User: The target is the pyridoxamine 5'-phosphate oxidase N-terminal domain-containing protein from Actinomycetes.

Target sequence: MARLTDEVRRLFDDKNFAVLSTVEPDGAPHSTVVWVKRDEDDLLFALPRSRRKTANLYRDPRVSVAIFDPAGPYESVQVQGVAALQDDPDGTLIDELSHEYTGGPYPGFAGPNPEWVIARVTVEKVFSPWPA

Starting minibinder: GLSPKAQAALDEMEEKAKNPAALMDMDLSEFNLSPEELDQVEEAIKEKAEKGDPDAKILLFVVFAMRQSN

Predicted complex (target, then binder):
């Protein structure tokens, strides 16, 4: 398991967009834009159960996450790790993330919904432009 | 000049960039842009950045992410 440095933690804490990449049945990456919450050295994602990315993670837990430094357009951090999935029928994480990123509830959120899943990523490798 | 596929991708990216909730969950693997088309989109976004477009930085990141997906 990798420890996140303060510079990497800042990127994940600053309401930046990230890209979550999962493994398709044929081995190709499938990538979507996501919101992210950091919990110590873990990364949390609110995913709809019905999405390809979520189906991919139930089959193959390997993930890659890239996040962009808005201060430097050519600076990004990539992490690699494995996801554990947990039901979140109350939509606790998506509601929290929506308020943090947009200032309000997620569009179309109508209360508890079995659609929501939390992917908790245990980080194994970090690739960043900064010295360790 | 952008190809029609590259222009459509840029238009969708720009529309979604207007709203953080709209950008969330955007599927980057469905655009199927060639490396040349990605270059065209990136150049168009850099021109917008030079003009002070506030969304240009996130759009450059999205292009970077699309390259990794292909």
């Amino acid at each position: 398991m990798a420890r996140l440095t303060d510079e990497v933690r800042r990127l994940f804490d600053d309401k930046n967009f990230a890209v979550l990449s999962t493994v398709e049945p044929d081995g190709a990456p499938h990538s979507t834009v996501v919101w992210v919450k950091r919990d110590e050295d873990d990364l949390l994602f609110a995913l709809p159960r019905s999405r390809r990315k979520t189906a991919n993670l139930y089959r193959d837990p390997r993930v890659s996450v890239a996040i962009f430094d808005p201060a430097g357009p050519y600076e990004s951090v990539q992490v690699q790790g494995v996801a554990a999935l947990q039901d979140d029928p109350d939509g606790t994480l998506i509601d929290e993330l929506s308020h943090e990123y947009t200032g309000g509830p997620y569009p179309g959120f109508a209360g508890p919904n079995p659609e929501w899943v939390i992917a908790r990523v245990t980080v194994e490798k970090v690739f960043s432009p900064w010295p360790a | 000049g952008l190809s029609p596929k590259a222009q459509a991708a840029l238009d969708e990216m720009e529309e979604k960039a207007k709203n953080p909730a709209a950008l969330m969950d955007m599927d980057l693997s469905e655009f199927n842009l060639s490396p040349e088309e990605l270059d065209q989109v990136e150049e168009a976004i850099k021109e917008k950045a030079e003009k002070g477009d506030p969304d240009a930085k996130i759009l450059l990141f999205v292009v970077f992410a699309m390259r990794q997906s292909n």

Model: Every structure and binding outcome here is a computational prediction, and none comes from an assay.

User: What happens when the binder's Lys57 changes to Arg?

Model: Predicted affinity is essentially unchanged. In the binder's third helix, Lys57 rests against target Pro70 and hydrogen-bonds to its backbone. Arg does the same and also reaches the backbone of target Gly72, without evident benefit. The starting design remains the running best.

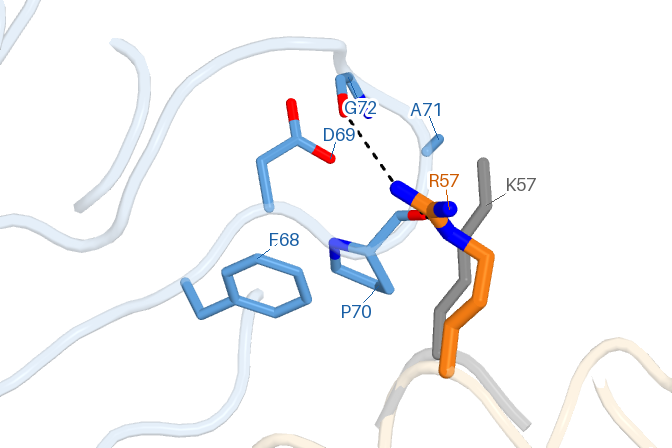
Lys57 to Arg near target Pro70 and Gly72, with the old side chain gray, the new one orange and target residues blue. The close-ups each come from a single predicted structure, whose polar contacts are dashed; the text follows the consensus of the predictions, so the two can differ.

User: What about Leu28 to Phe, Lys46 to Leu, Lys57 to Leu and Phe61 to Tyr?

Model: Predicted binding is far weaker, with no reliable pose, so the set is dropped. Leu28, in the binder's interface loop, lies against target Val19, Ser31 and Val33, while Phe61, in the third helix, covers a largely hydrophobic patch including Val19 and Phe68. Larger side chains may fit poorly there, and Leu57 cannot supply Lys's hydrogen bond. Lys46 has no lasting target contact.

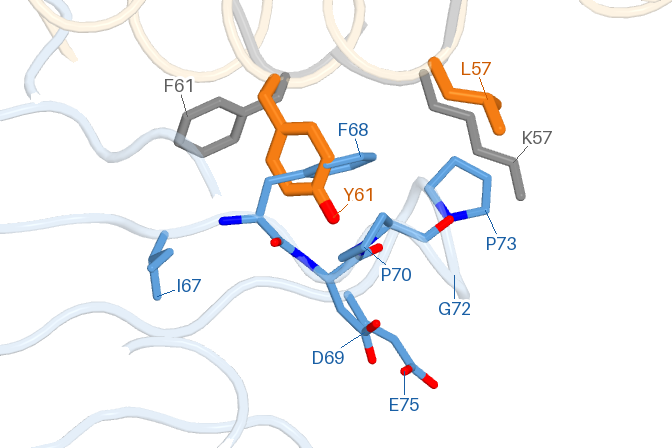
Phe61 to Tyr and Lys57 to Leu, overlaid on the earlier pose near target Phe68 and Pro70.

User: And Leu23 to Asp, Met26 to Ile, Lys57 to Arg and Ser69 to Leu?

Model: Predicted affinity falls sharply, and the binder cannot be placed with confidence. Asp would put charge where Leu23 meets target Phe17, branched Ile might disturb Met26's backbone pairing with target Val33, and Leu cannot make Ser69's hydrogen bond to target Ser31. Arg57 is tolerated alone, so the others are likelier causes. None is kept.

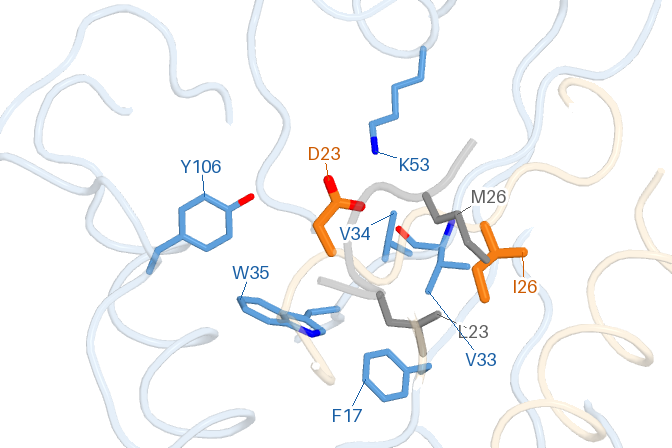
Leu23 to Asp and Met26 to Ile, overlaid on the earlier pose near target Phe17 and Val33.

User: How do Pro20 to Lys and Ala21 to Gly fare in the loop?

Model: They make predicted binding much weaker and are discarded. Pro20 only grazes the target, while Ala21 nestles against target Trp35 and Pro107. No dependable pose emerges, perhaps because losing Pro and gaining Gly loosens the loop and removes Ala's methyl contact.

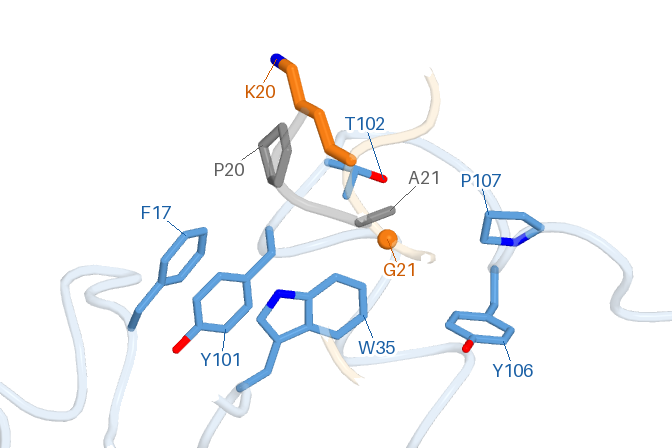
Pro20 to Lys and Ala21 to Gly near target Trp35 and Pro107.

User: Suppose the step is Pro20 to Trp with Glu30 to Asn.

Model: A large fall in predicted affinity rules the pair out, and the pose is uncertain. Trp replaces a small, rigid residue with a bulky one, and neutral Asn cannot keep Glu30's salt bridge to target Arg52. Either could matter.

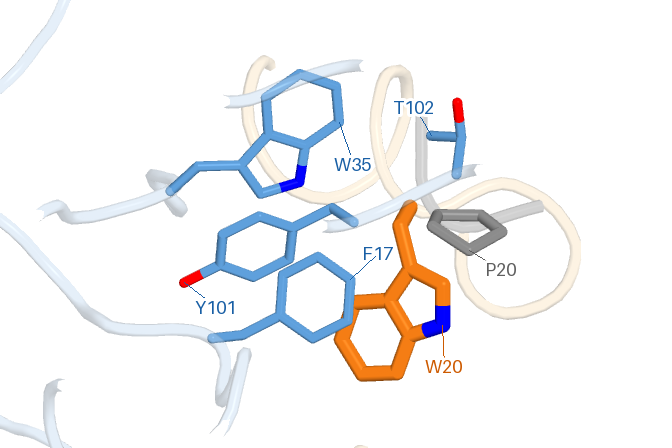
Pro20 to Trp, overlaid on the earlier pose near target Phe17, Trp35 and Tyr101.

User: What of Pro20 to Thr, Leu23 to Asp, Asp27 to Val and Ile58 to Tyr?

Model: Predicted binding is far weaker, without a credible pose, so the starting design stands. Leu23 and Ile58 both lean on target Phe17, which may suit neither a charge nor a larger ring. Val also cannot reproduce Asp27's hydrogen bond to target His30. The effects cannot be separated.

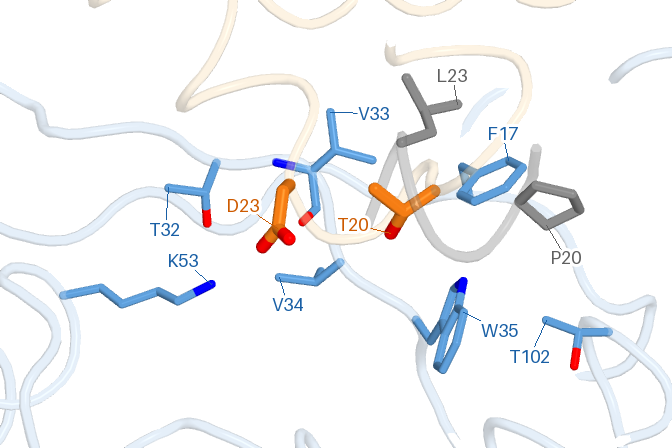
Pro20 to Thr and Leu23 to Asp, overlaid on the earlier pose near target Phe17 and Trp35.

User: What does Met24 to Gln do?

Model: Predicted affinity rises, making this the running best. Met24, in the loop, lies against target Trp35. Gln keeps that contact and adds a hydrogen bond to the Trp35 backbone. A similar length with a polar tip probably explains the gain.

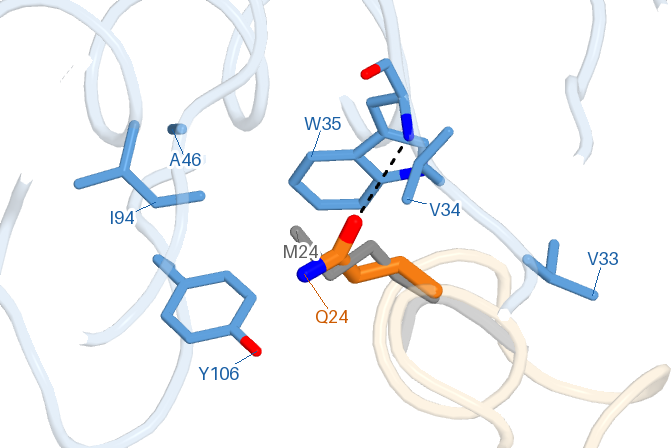
Met24 to Gln near target Val34, Trp35 and Tyr106.

User: From there, what about Gln24 to Val and Phe61 to Glu?

Model: Predicted binding becomes much weaker, with no trustworthy pose, and both are rejected. Val lacks the amide that bonds to target Trp35. Glu would bring a charge into the patch around target Val19, Ile67 and Phe68, where burying it is probably costly.

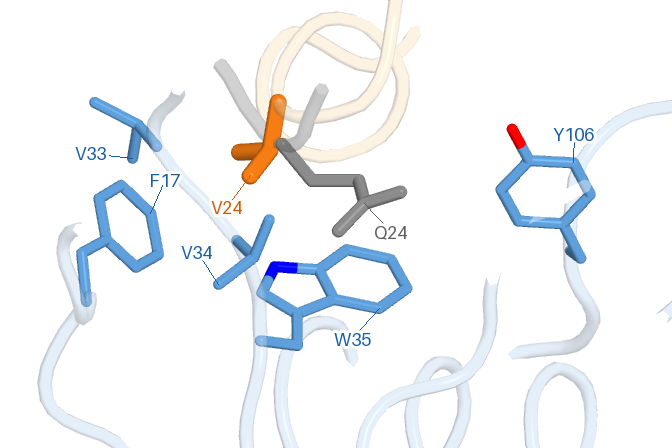
Gln24 to Val near target Val34, Trp35 and Tyr106.

User: And Ser29 to Asn together with Lys57 to Arg?

Model: Predicted binding is stronger, and both join the running best. In the loop, Asn29 keeps Ser's contact with target His30 and its bond to the Ser31 backbone, adding one to the backbone of target Pro29. Arg57 trades target Phe68 for Tyr74 and gains a backbone bond at Gly72. Binder Ile58 now touches target Pro70, while binder Leu28 loses Val33. Arg57 alone made no clear difference earlier, which hints at Asn29, but Asn is not tested separately.

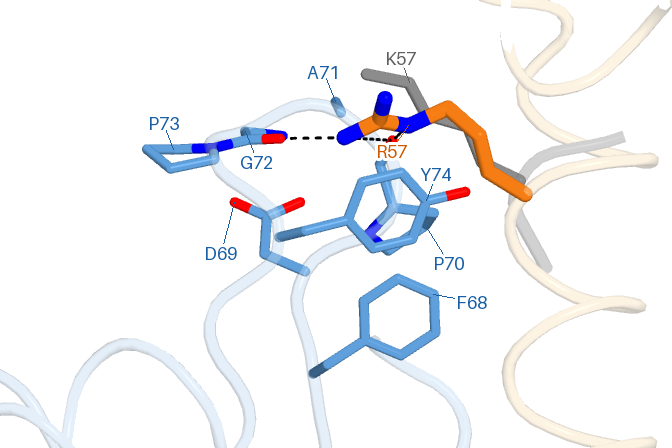
Lys57 to Arg near target Pro70, Gly72 and Tyr74.

User: How does Pro20 to Met fare?

Model: Predicted affinity falls, so Pro stays. In the running best, Pro20's backbone hydrogen-bonds to target Trp35. Met touches target Phe17 and Tyr101 but loses that bond. Pro's rigidity may hold the loop in shape, which would fit the earlier steps involving Lys, Trp and Thr here.

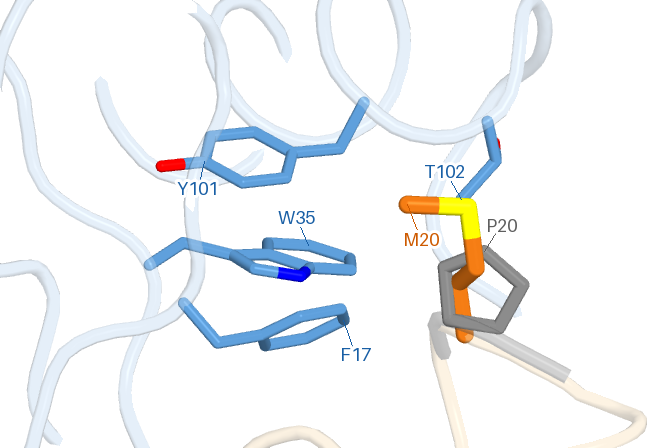
Pro20 to Met near target Phe17, Trp35 and Tyr101.

User: What if Asn29 goes back to Ser and Phe61 changes to Tyr?

Model: The result is weaker predicted binding, and neither is kept. Ser29 loses Asn's hydrogen bonds and only brushes the target. Tyr61 bonds to the backbone of target Asp69 and shifts toward Pro70, leaving Val19, Ala66 and Ile67. Its hydroxyl may draw the ring off the hydrophobic patch, though either replacement could account for the loss.

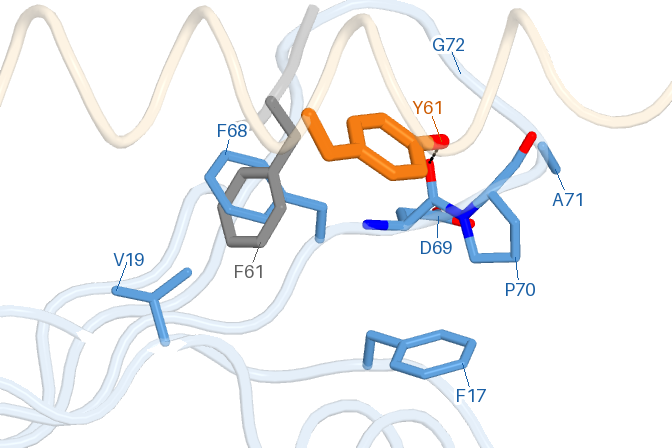
Phe61 to Tyr near target Val19, Phe68 and Asp69.

User: What follows from Ala21 to Ile, Leu23 to Phe, Gln24 to Phe and Met26 to Lys?

Model: Predicted affinity falls steeply, no convincing pose remains, and the set is dropped. The larger residues may crowd the loop against target Phe17 and Trp35, and Lys brings charge beside target Val33. Phe24 also cannot make Gln's hydrogen bond, which in the running best goes to target Tyr106.

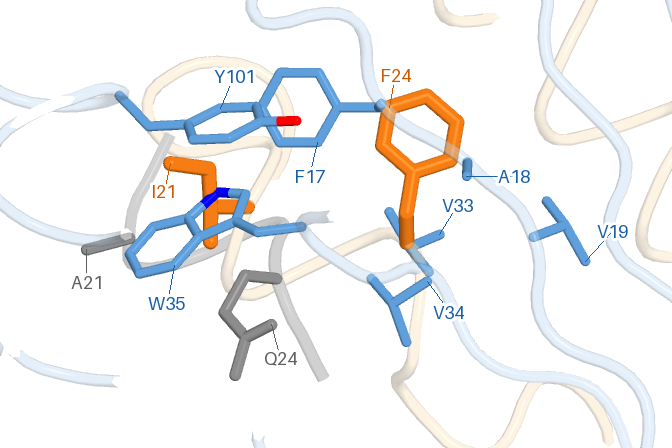
Ala21 to Ile and Gln24 to Phe, overlaid on the earlier pose near target Phe17 and Trp35.

User: What about Asp25 to Trp alone?

Model: Predicted binding is far weaker, so Asp stays. This loop residue forms salt bridges with target Arg51 and Lys53. Trp keeps the backbone pairing with target Val33, gains contacts with Val34, Leu47 and Pro48 and bonds to Tyr106, but the salt bridges disappear. Binder Leu28 also loses its contact with target Val19 and its backbone bond to Ser31. Extra surface apparently cannot make up for lost charge pairing and a disturbed loop.

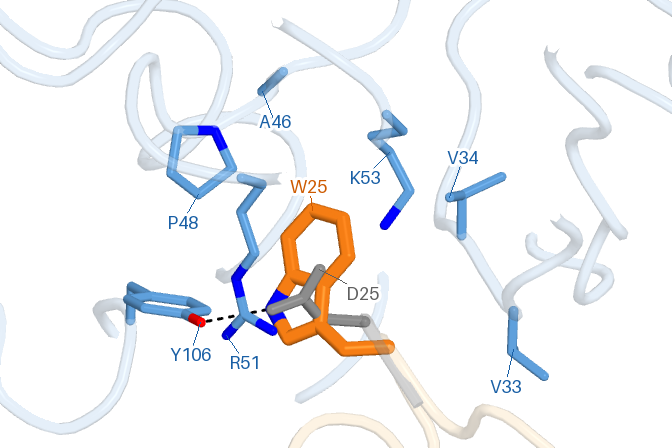
Asp25 to Trp near target Pro48, Arg51 and Lys53.

User: And Gln24 to Arg?

Model: Predicted affinity falls heavily, the pose becomes unreliable, and Gln is retained. Gln24 rests on target Trp35 and bonds to Tyr106. Since Met is also accommodated, the site may want a medium-length, neutral side chain, with Arg too long or its charge unwelcome.

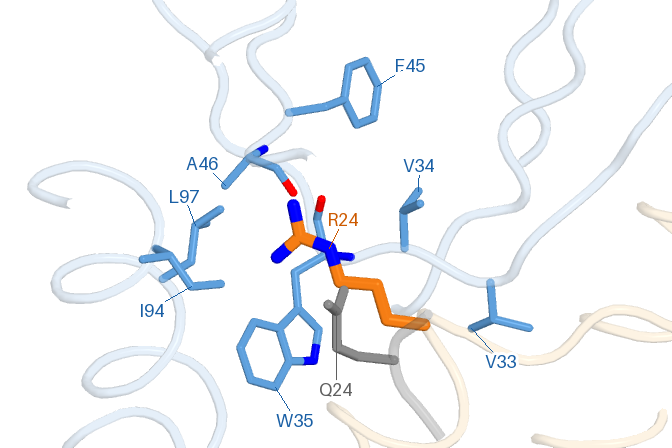
Gln24 to Arg, overlaid on the earlier pose near target Val34, Trp35 and Ile94.

User: How does Phe61 to Trp compare?

Model: It gives weaker predicted binding and is not kept. Trp still meets target Val19, Ala66 and Phe68, and gains Phe17 and Ala18 while losing Ile67. Binder Pro20 loses its bond to target Trp35, and binder Ile58 leaves target Pro70, suggesting that the bigger ring nudges the binder out of position.

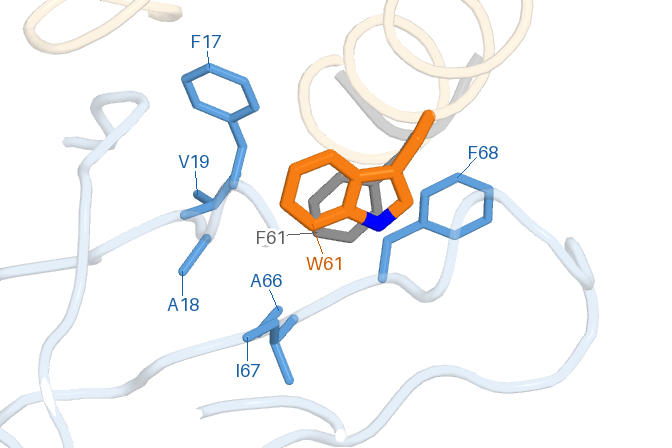
Phe61 to Trp near target Phe17, Val19 and Phe68.

User: What about Met26 to Phe, Asn29 to Glu, Leu60 to Ala and Ser69 to Gln?

Model: A steep fall in predicted affinity leaves the running best unchanged. Phe26 keeps the pairing with target Val33, and Leu60 has only a faint contact to lose. Glu29 gains a salt bridge to target Arg52 but gives up the bonds to the Pro29 and Ser31 backbones. Gln69 loses its bond to target Ser31, and binder Leu28 detaches from Ser31 and Val19. This end of the loop seems to come loose, though no single cause is isolated.

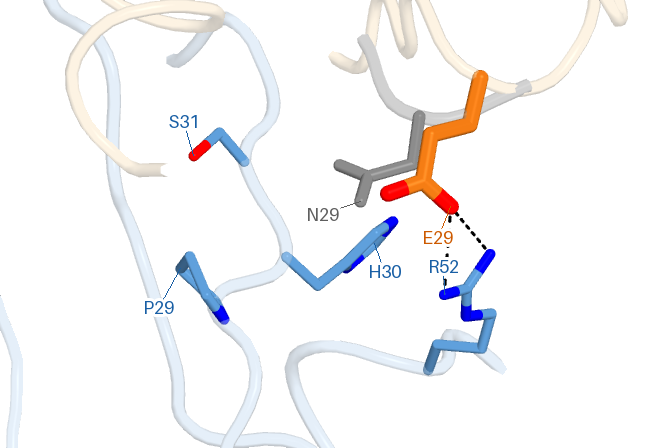
Asn29 to Glu near target Pro29, Ser31 and Arg52.

User: And Ile45 to Leu, Lys51 to Gln, Pro54 to Arg and Phe64 to Trp?

Model: Predicted affinity rises, and all four enter the running best. In the third helix, Arg54 settles against target Pro70, which Pro54 only skims, and Trp64 reaches target Ala66, where Phe makes no lasting contact. These longer side chains may extend the interface. Positions 45 and 51, in the second helix, have no stable target contact before or after, so contacts cannot explain any contribution from them.

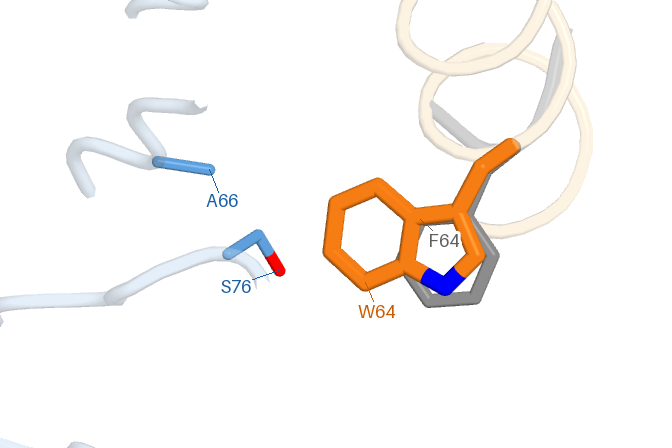
Phe64 to Trp near target Ala66 and Ser76.

User: What happens with Ala21 to Val, Leu23 to Arg, Phe61 to Leu and Ala65 to Phe?

Model: Predicted binding is much weaker, with no well-defined pose, and the set is rejected. Ala21 and Ala65 sit against target Trp35 and Val19 respectively, possibly with little spare room. Arg23 would put charge beside target Phe17, and Leu61 may underfill the patch that Phe covers.

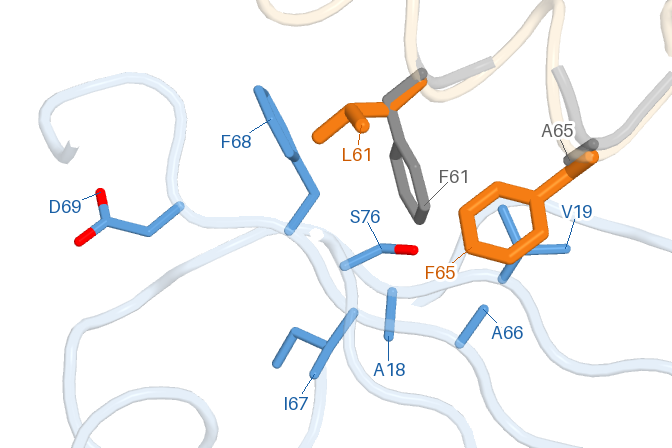
Phe61 to Leu and Ala65 to Phe, overlaid on the earlier pose near target Val19 and Phe68.

User: Which design is best overall?

Model: The one carrying Gln24, Asn29, Leu45, Gln51, Arg54, Arg57 and Trp64. Its modelled interface is confident, and its predicted binding is far stronger than the starting design's.

Final sequence: GLSPKAQAALDEMEEKAKNPAALQDMDLNEFNLSPEELDQVEEALKEKAEQGDRDARILLFVVWAMRQSN

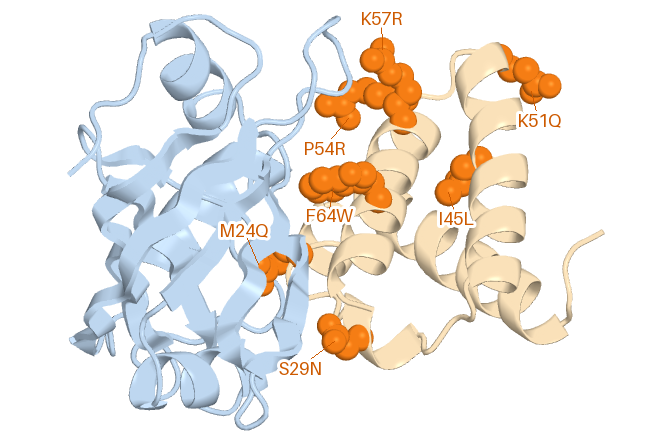
The final complex, with the target pale blue, the binder pale orange and side chains that differ from the start as orange spheres.

User: So what does this target want from a binder?

Model: The predictions favor a loop whose backbone, at binder positions 25, 26 and 28, pairs with the target strand at Val33 and Ser31. Single replacements support rigid Pro20, neutral, polar Gln24 against target Trp35 and Tyr106, and acidic Asp25 facing target Arg51 and Lys53. On the third helix, they favor Phe61 over Trp for the patch around target Val19 and Phe68.

Grouped replacements point, less certainly, to small Ala21 and Ala65, hydrophobic Leu23, Leu28 and Ile58, and hydrogen-bonding Asp27, Asn29 and Ser69. Arg54 and Arg57 beside target Pro70, and Trp64 beside target Ala66, also come with predicted gains.

The predictions argue against loosening or crowding the loop, placing charge at binder positions 23, 24 or 61, and trading salt bridges or backbone hydrogen bonds for extra bulk.